User: The target is an ABM domain-containing protein from Hyphomicrobiales.
Target sequence: MFIAMNRFKVVKGEEAAFETVWSSRKTRLDEMNGFIAFRLLKGPEKEDHTLYSSHTTWASKEDFTAWTKSDQFRESHRNAGQPRATPMYLGHPEFEGFETVLSEANPHLPRQAAE
Starting antibody Fv, heavy chain then light, each numbered sequentially: VH: QVQLVQSGAEVKKPGSSVKVSCKASGYEFIYSYIHWVRQAPGQGLEWIGYINVLNDSTEYNQKFKDKATITADESTNTAYMELSSLRSEDTAVYYCARFGYDSSYWGQGTLVTVSS VL: DIQMTQSPSTLSASVGDRVTITCSASSSVVVIHWYQQKPGKAPKLLIYTTSKLQSGVPARFSGSGSGTEFTLTISSLQPDDFATYYCHQDYIYPWTFGQGTKVEVK

Predicted starting complex, target first:
């Protein structure tokens, strides 16, 4: 299982606008082979930004890579670069990918639906 | 250890083109943005643009949009910048760079000299 | 485009001097970064996000400012500090650098 995180340094005061962009975005991830789950994570507030991360879970790294080269990926990002007077984040996003080497679940809990 | 190693100096005639290479090591190249910055002799730094290796998307400074073409080859961990229709004012040192939140890594620079 | 203007363009100083370099942005940029460059070398990150020192940078370097006005200070200049310094903004494309400040031996 492969976990992909893309980190954003969101300018303070732009948090709600940033979250709205993501909540209204049509990703078409559910059409991709091996896609498991998506989350947008709100992290700690820093002096100059609030850290956010997109978080996707994939059956394999190859499935994730196919998504990044897909028409679905391009279409969901088509208007990401539309002119906006004030950018919502600093610099560019920072990506980290992780291959799962150990997985444990609590055997005493029902398997949760993707939440 | 992150390293960016650039191709050697080039001497070119006006009207020709040049392709500068930037080979990355010490991290996963596919997950990086590779930026290009130029510095004309005795001048400051000018940002040219970047490539996001993950999806091949690019962003260019409008000043260089018709001059520079940035590409990447994941199979060789190498980014490229091609400069077209070279003129004498394109004489500069060209750097590739990786910018992080709290870090930057730069190539050693490639001098491109355009002279008749 | 955001113009980053540094002052002074050239500064003559002696070892032990307090050195102050200013960077003025044509519009608000949130944070800036400071780079040091020596002849024949690539720029080196000194300070990121206005005031935070990069690993291995001596404590005599400090940065401050907000909005459009930013300052790099060297509290007691050392021989290794004679170099050119650049401010940089990465908020609005195109990313831009200041024109540079050369700190040279008096």
Every structure here, and every verdict on whether binding improves or declines, is a computed prediction that no experiment has confirmed.
What's the effect of light Val31 to Ile, in CDR-L1, on binding to the target?

Reply: Neutral, by prediction. Val31 rests against the target's Asp48 and Leu90, and Ile31 does the same. The two side chains are both greasy and differ by one carbon, so probably little changes at this spot. The working design keeps Val31.

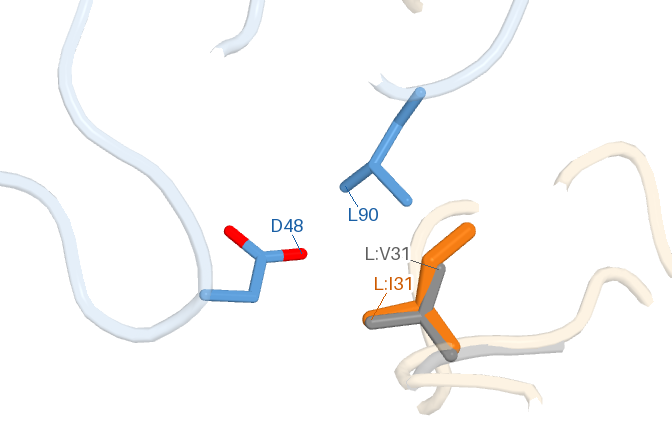
Light Val31 to Ile, with the old side chain in gray, the new one in orange, and the target's Asp48 and Leu90 in blue. These views use one predicted model apiece and draw its polar contacts as dashes; some don't hold up in repeat predictions, and the text doesn't count them.

User: If you tried light Ile92 to Ser together with light Trp95 to Leu, both in CDR-L3, what outcome for binding would you anticipate?

Reply: A steep decline is predicted. In the working design, Ile92 lies against the target's Pro87, while Trp95 covers Gly91 and His92. With both replaced, the model can't place either new side chain reliably. Losing a greasy residue and a large aromatic together plausibly strips away much nonpolar contact, but the pair doesn't show which loss matters more. Both original residues stay.

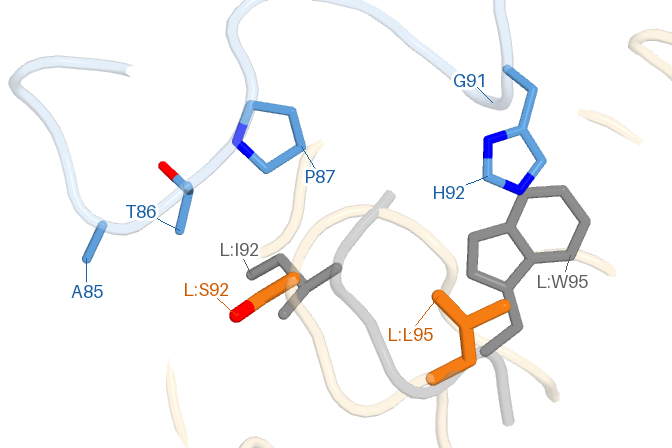
Light Ile92 to Ser and light Trp95 to Leu, near the target's Ala85, Thr86, Pro87, Gly91 and His92.

User: For binding to the target, is the heavy Leu54 to Val variant, in CDR-H2, an upgrade or a downgrade?

Reply: A downgrade, the predictions say. Leu54 sits on the target's Phe64 and Thr68, and its backbone hydrogen-bonds to Lys69. Val54 touches Phe73 instead, and the whole modelled pose shifts. Heavy Asp56 loses its salt bridge with Lys69, and light Tyr91 loses its contact with Leu90. The decline probably reflects that combined rearrangement rather than any single lost contact. Leu54 stays in the working design.

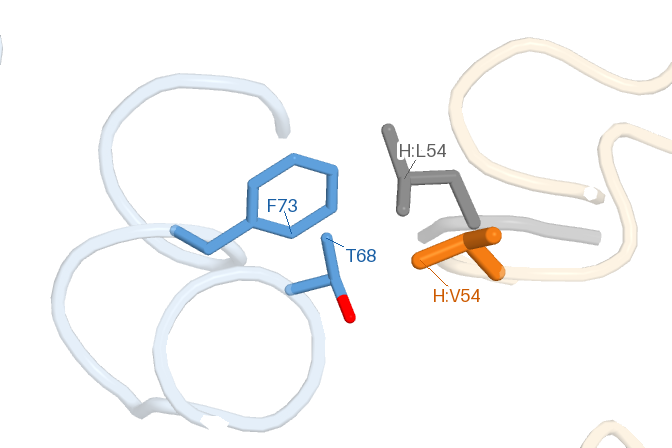
Heavy Leu54 to Val, with the old binder laid onto the new pose, beside the target's Thr68 and Phe73.

User: Could I trouble you to assess whether heavy Gly100 to Lys, in CDR-H3, turns this into a better or a worse binder?

Reply: A better binder, as predicted. Gly100 has no side chain and only grazes the target's Glu94. Lys100 makes no firmer contact in the model, but it brings a positive charge close to a negative one, and that attraction may help. Around it, heavy Tyr50 now meets His92 and heavy Tyr101 hydrogen-bonds to Asp48, while light Asp90 loses its contacts with Gly91 and light Tyr91 its contact with Val11. The working design now carries Lys100.

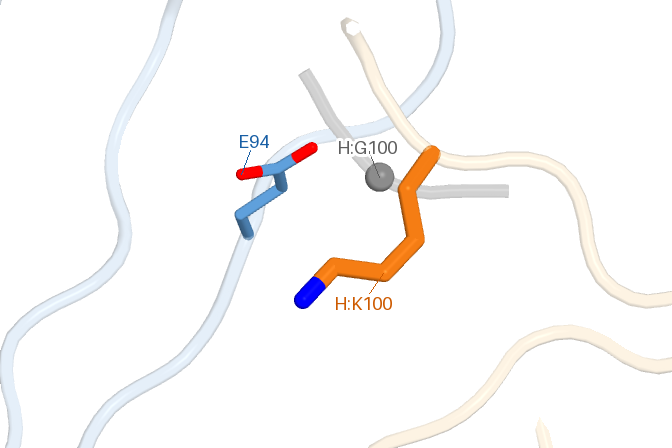
Heavy Gly100 to Lys, beside the target's Glu94.

User: With Lys100 in place, what's heavy Tyr31 to His plus heavy Leu54 to Thr, in CDR-H1 and CDR-H2, likely to do to binding?

Reply: Likely nothing much, according to the model. Tyr31 lies on the target's Phe95, and His31 reaches both Phe64 and Phe95. Leu54 touches Thr68 and hydrogen-bonds to Lys69 through its backbone; Thr54 gives up that bond but touches Thr68 and Phe73. Contacts lost and gained may roughly cancel, though a paired change can also hide opposing effects. Tyr31 and Leu54 remain.

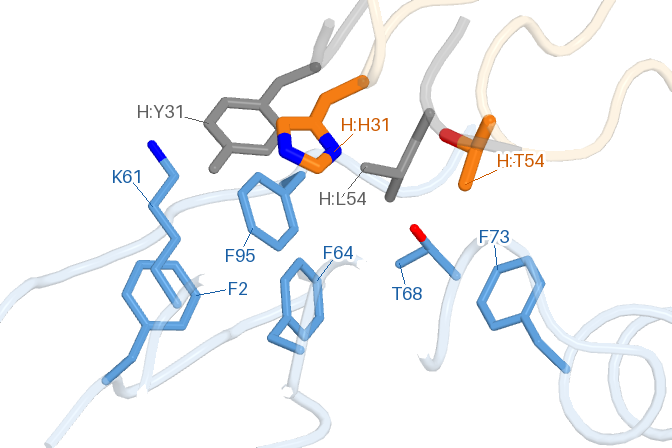
Heavy Tyr31 to His and heavy Leu54 to Thr, among the target's Phe2, Lys61, Phe64, Thr68, Phe73 and Phe95.

User: Determine whether binding rises after heavy Tyr33 to His, in CDR-H1, with heavy Asn55 to Trp, in CDR-H2.

Reply: No, it is predicted to fall. Tyr33 and His33 both lie against the target's His92. Asn55 touches Phe73, and Trp55 adds His77. Light Asp90 and Trp95 also pick up contacts with Gly91, yet heavy Tyr101 loses its hydrogen bond to Asp48. One possible reason is that histidine offers a smaller, more polar ring than tyrosine, but the bulky Trp55 could be at fault just as well. Neither mutation is kept.

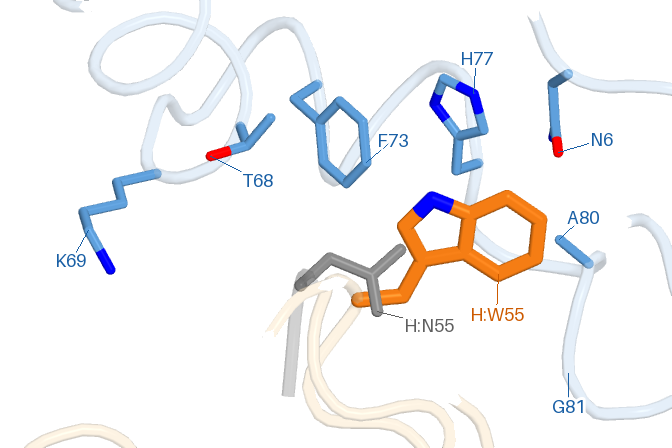
Heavy Asn55 to Trp, among the target's Asn6, Thr68, Lys69, Phe73, His77, Ala80 and Gly81.

User: What's the effect of heavy Lys100 to Arg on binding to the target?

Reply: Neutral, as computed. Lys100 only brushes the target's Glu94, whereas Arg100 lies against it and forms a salt bridge. On paper that looks stronger, but both residues carry a positive charge, so lysine may already supply most of the benefit. The working design keeps Lys100.

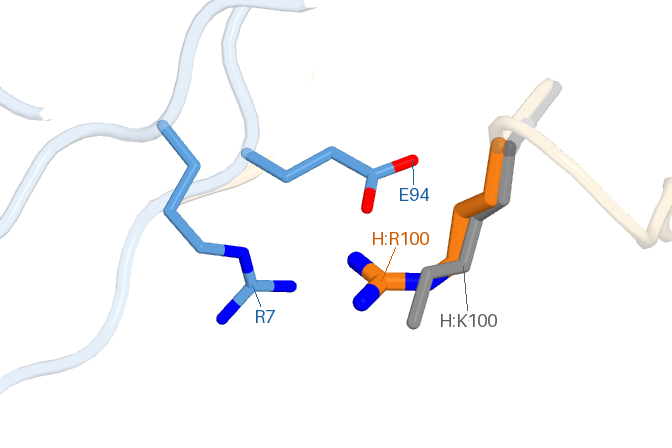
Heavy Lys100 to Arg, beside the target's Arg7 and Glu94.

User: If you tried heavy Asn55 to Leu, in CDR-H2, and light Ile92 to Leu, in CDR-L3, what outcome for binding would you anticipate?

Reply: Essentially no change is predicted. Asn55 touches the target's Phe73; Leu55 touches Phe73 and His77, and neighbouring heavy Leu54 also gains Phe73. On the light chain, Ile92 and Leu92 both rest on Pro87, as expected from two greasy side chains of equal size. The extra heavy-chain contacts bring no predicted gain, and the contacts don't explain why. Asn55 and Ile92 stay.

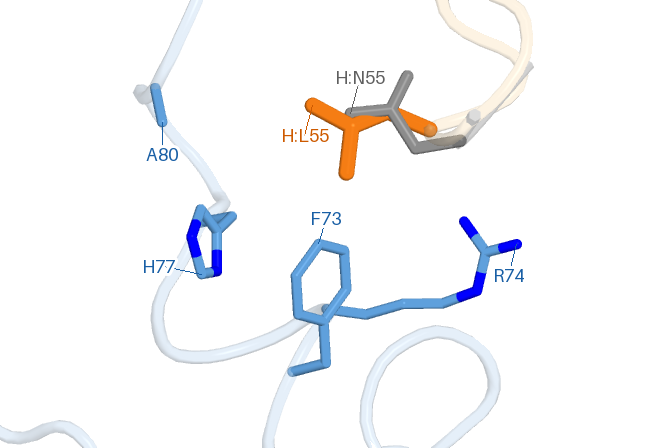
Heavy Asn55 to Leu, with the old binder laid onto the new pose, near the target's Phe73, Arg74, His77 and Ala80.

User: For binding to the target, is the heavy Tyr101 to Trp variant, in CDR-H3, an upgrade or a downgrade?

Reply: An upgrade, by prediction. Tyr101 touches the target's Lys9 and His49, and hydrogen-bonds to Asp48 through its side chain and to Glu94 through its backbone. Trp101 keeps the Glu94 bond, trades Asp48 for a side-chain hydrogen bond to the backbone of His92, and spreads over Arg7, Phe8, Lys9, Leu51 and Glu94. Heavy Lys100 now lies against Glu94, and light Asp90 regains Gly91, while light Thr49 and Lys52 lose Asp48. Trp's larger aromatic surface probably outweighs those losses. The working design now has Lys100 and Trp101.

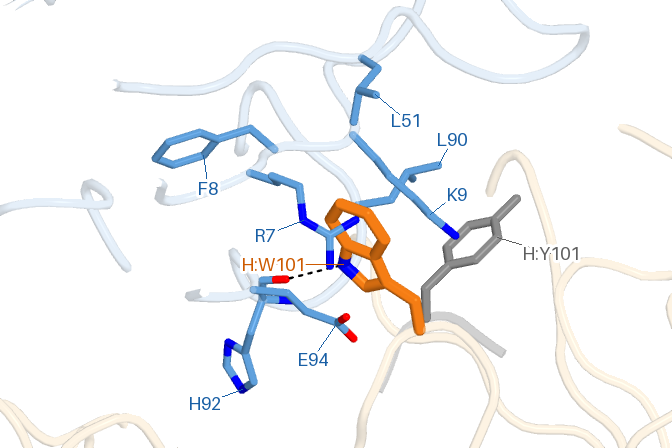
Heavy Tyr101 to Trp, among the target's Arg7, Phe8, Lys9, Leu51, Leu90, His92 and Glu94.

User: Could I trouble you to assess whether heavy Ile34 to Leu, in CDR-H1, makes a better or a worse binder?

Reply: Neither; it is predicted to stay comparable. Ile34 has no steady contact with the target, and neither does Leu34. Swapping one greasy residue for another of the same size, away from the target, probably disturbs little. Ile34 stays.

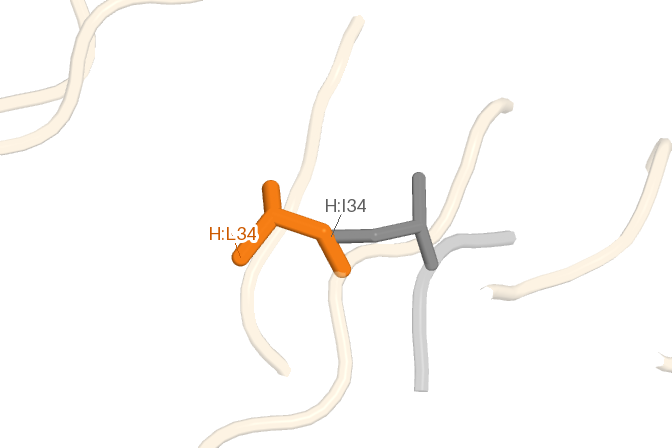
Heavy Ile34 to Leu, where no target residue is close enough to be drawn.

User: What's heavy Tyr33 to Leu, in CDR-H1, likely to do to binding?

Reply: Likely diminish it badly, the predictions indicate. Tyr33 lies across the target's His92 and Pro93; Leu33 keeps only His92. On the light chain, Tyr91 loses Val11 and Trp95 loses Gly91. This mutation is tested alone, so the predicted drop belongs to it. Leucine is greasy but has no aromatic ring, and that missing flat surface is a plausible cause. Tyr33 stays.

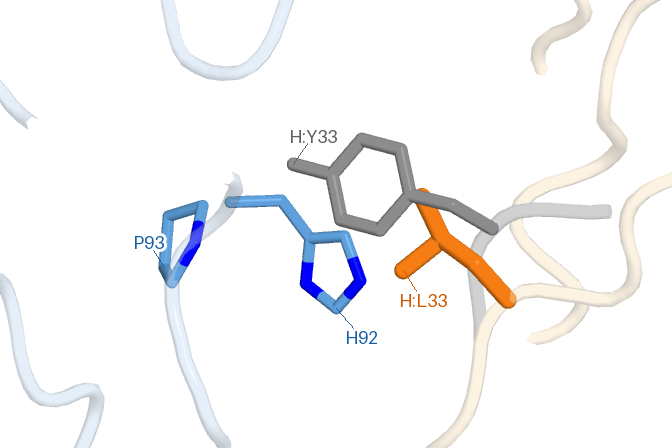
Heavy Tyr33 to Leu, beside the target's His92 and Pro93.

User: Determine whether binding rises after heavy Tyr33 to Gln, with light Thr49 to Ile in CDR-L2.

Reply: No, a fall is predicted. Gln33, like Leu33, holds on to the target's His92 but loses Pro93. Thr49 and Ile49 both make only glancing contact with Lys9 and Asp48. The loss of tyrosine's ring is the likelier cause, though the pairing leaves some doubt. The working design keeps Tyr33 and Thr49.

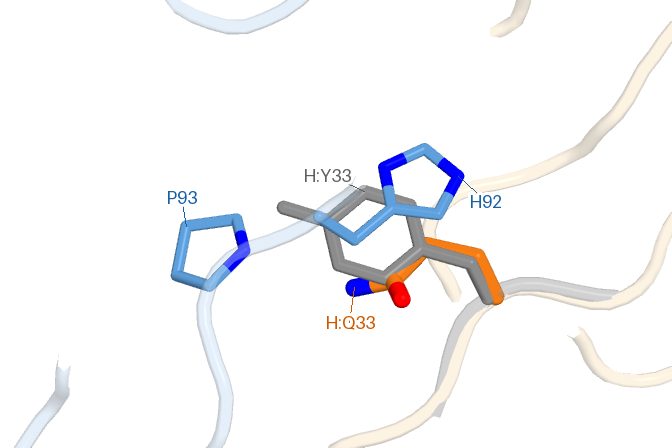
Heavy Tyr33 to Gln, beside the target's His92 and Pro93.

User: What's the effect of heavy Leu54 to Phe, in CDR-H2, with light Asp90 to Phe, in CDR-L3, on binding?

Reply: Neutral, in the model's estimate. Leu54 touches the target's Thr68 and Phe73, and Phe54 adds Phe64. Asp90 pairs backbone to backbone with Gly91 and also lies against it; Phe90 keeps the pairing but loses the packing. A small gain on one chain may offset a small loss on the other, but the pair can't settle that. Leu54 and Asp90 remain.

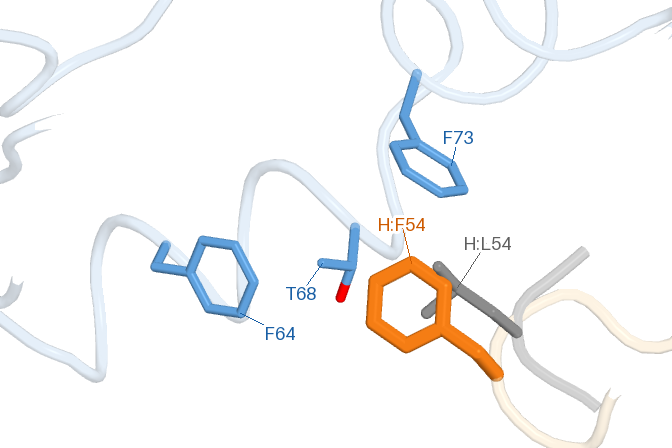
Heavy Leu54 to Phe, among the target's Phe64, Thr68 and Phe73.

User: If you tried heavy Lys100 to Asn along with heavy Trp101 to Tyr, both in CDR-H3, what outcome for binding would you anticipate?

Reply: A large decline is predicted. Asn100 only skims the target's Glu94, where Lys100 lay against it. Tyr101 returns to Lys9, His49 and Asp48, giving up Arg7, Phe8, Leu51 and the side-chain bond to His92's backbone. Light Thr49 and Lys52 regain Asp48, but light Asp90 loses Gly91 and light Tyr91 loses Val11. Losing a positive charge and a broad aromatic surface together fits the drop, without dividing the blame. Lys100 and Trp101 stay.

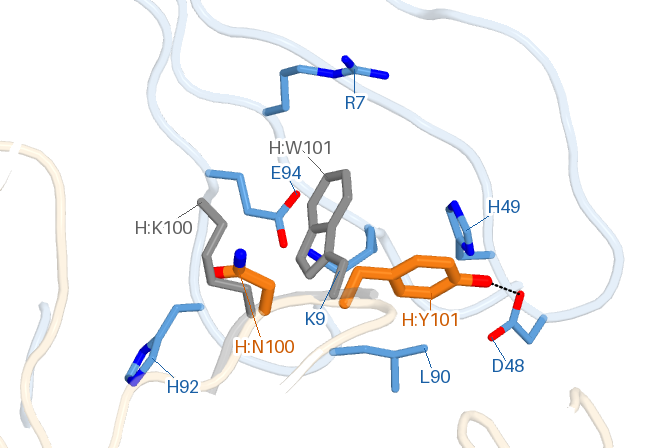
Heavy Trp101 to Tyr and heavy Lys100 to Asn, among the target's Arg7, Lys9, Asp48, His49, Leu90, His92 and Glu94.

User: Is the variant with heavy Tyr31 to Phe, in CDR-H1, and heavy Asn52 to Asp, in CDR-H2, an upgrade or a downgrade?

Reply: An upgrade, by prediction. Tyr31 and Phe31 both lie on the target's Phe64 and Phe95, and neither Asn52 nor Asp52 holds a steady contact. The one new contact is heavy Asn55 with His77. Phe31 may suit its greasy neighbours better without tyrosine's polar hydroxyl, but the contacts don't really explain the gain or say which mutation earns it. Both enter the working design.

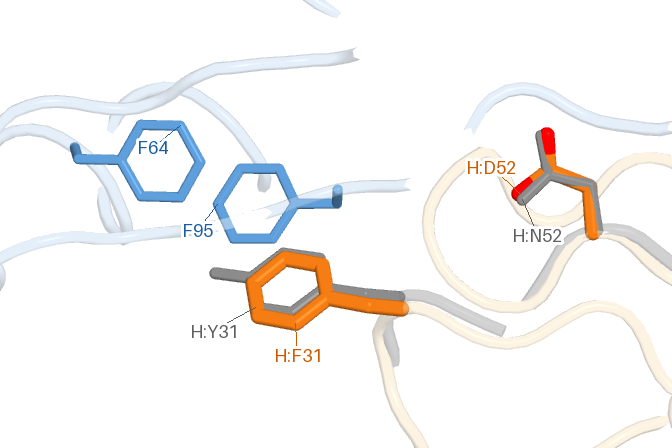
Heavy Tyr31 to Phe and heavy Asn52 to Asp, beside the target's Phe64 and Phe95.

User: So which design comes out best overall?

Reply: This one, with heavy Phe31, Asp52, Lys100 and Trp101. It is predicted to bind far better than the starting design.
Final design: VH: QVQLVQSGAEVKKPGSSVKVSCKASGYEFIFSYIHWVRQAPGQGLEWIGYIDVLNDSTEYNQKFKDKATITADESTNTAYMELSSLRSEDTAVYYCARFKWDSSYWGQGTLVTVSS VL: DIQMTQSPSTLSASVGDRVTITCSASSSVVVIHWYQQKPGKAPKLLIYTTSKLQSGVPARFSGSGSGTEFTLTISSLQPDDFATYYCHQDYIYPWTFGQGTKVEVK

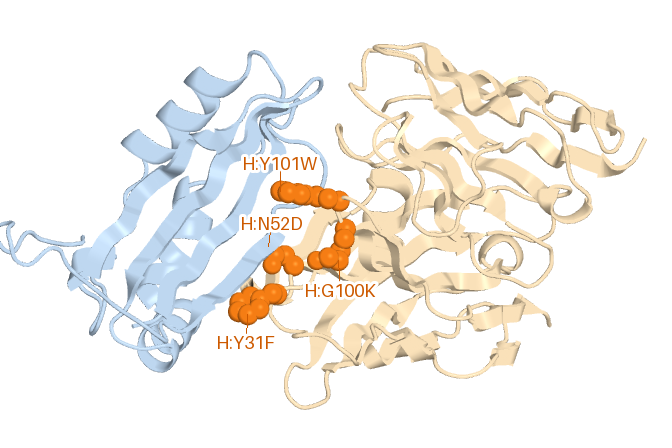
The whole final complex, with the target in pale blue, the binder in pale orange, and the side chains that differ from the start as orange spheres.

User: What does this target want from a binder, then?

Reply: The predictions favor a broad aromatic at heavy 101, spread over the target's Arg7, Phe8, Lys9, Leu51 and Glu94, with a positive charge beside it at heavy 100, facing Glu94; Lys and Arg look equivalent there. They favor keeping Tyr at heavy 33, against His92 and Pro93: Leu alone is predicted to be very costly, and His and Gln each appear in declining pairs.

Heavy 31 suits an aromatic ring over Phe64 and Phe95, with Phe in the best design, although its gain is shared with Asp52. At heavy 54, Leu is the safe choice: Val alone is predicted to hurt, while Thr and Phe merely break even in pairs. At heavy 55, Leu brings no predicted gain and Trp appears in a declining pair, so more bulk there isn't clearly useful.

On the light chain, a greasy residue at 31 suits Asp48 and Leu90, and one at 92 suits Pro87. It seems wise to avoid removing Ile92 and Trp95 together, though which of them matters more remains open.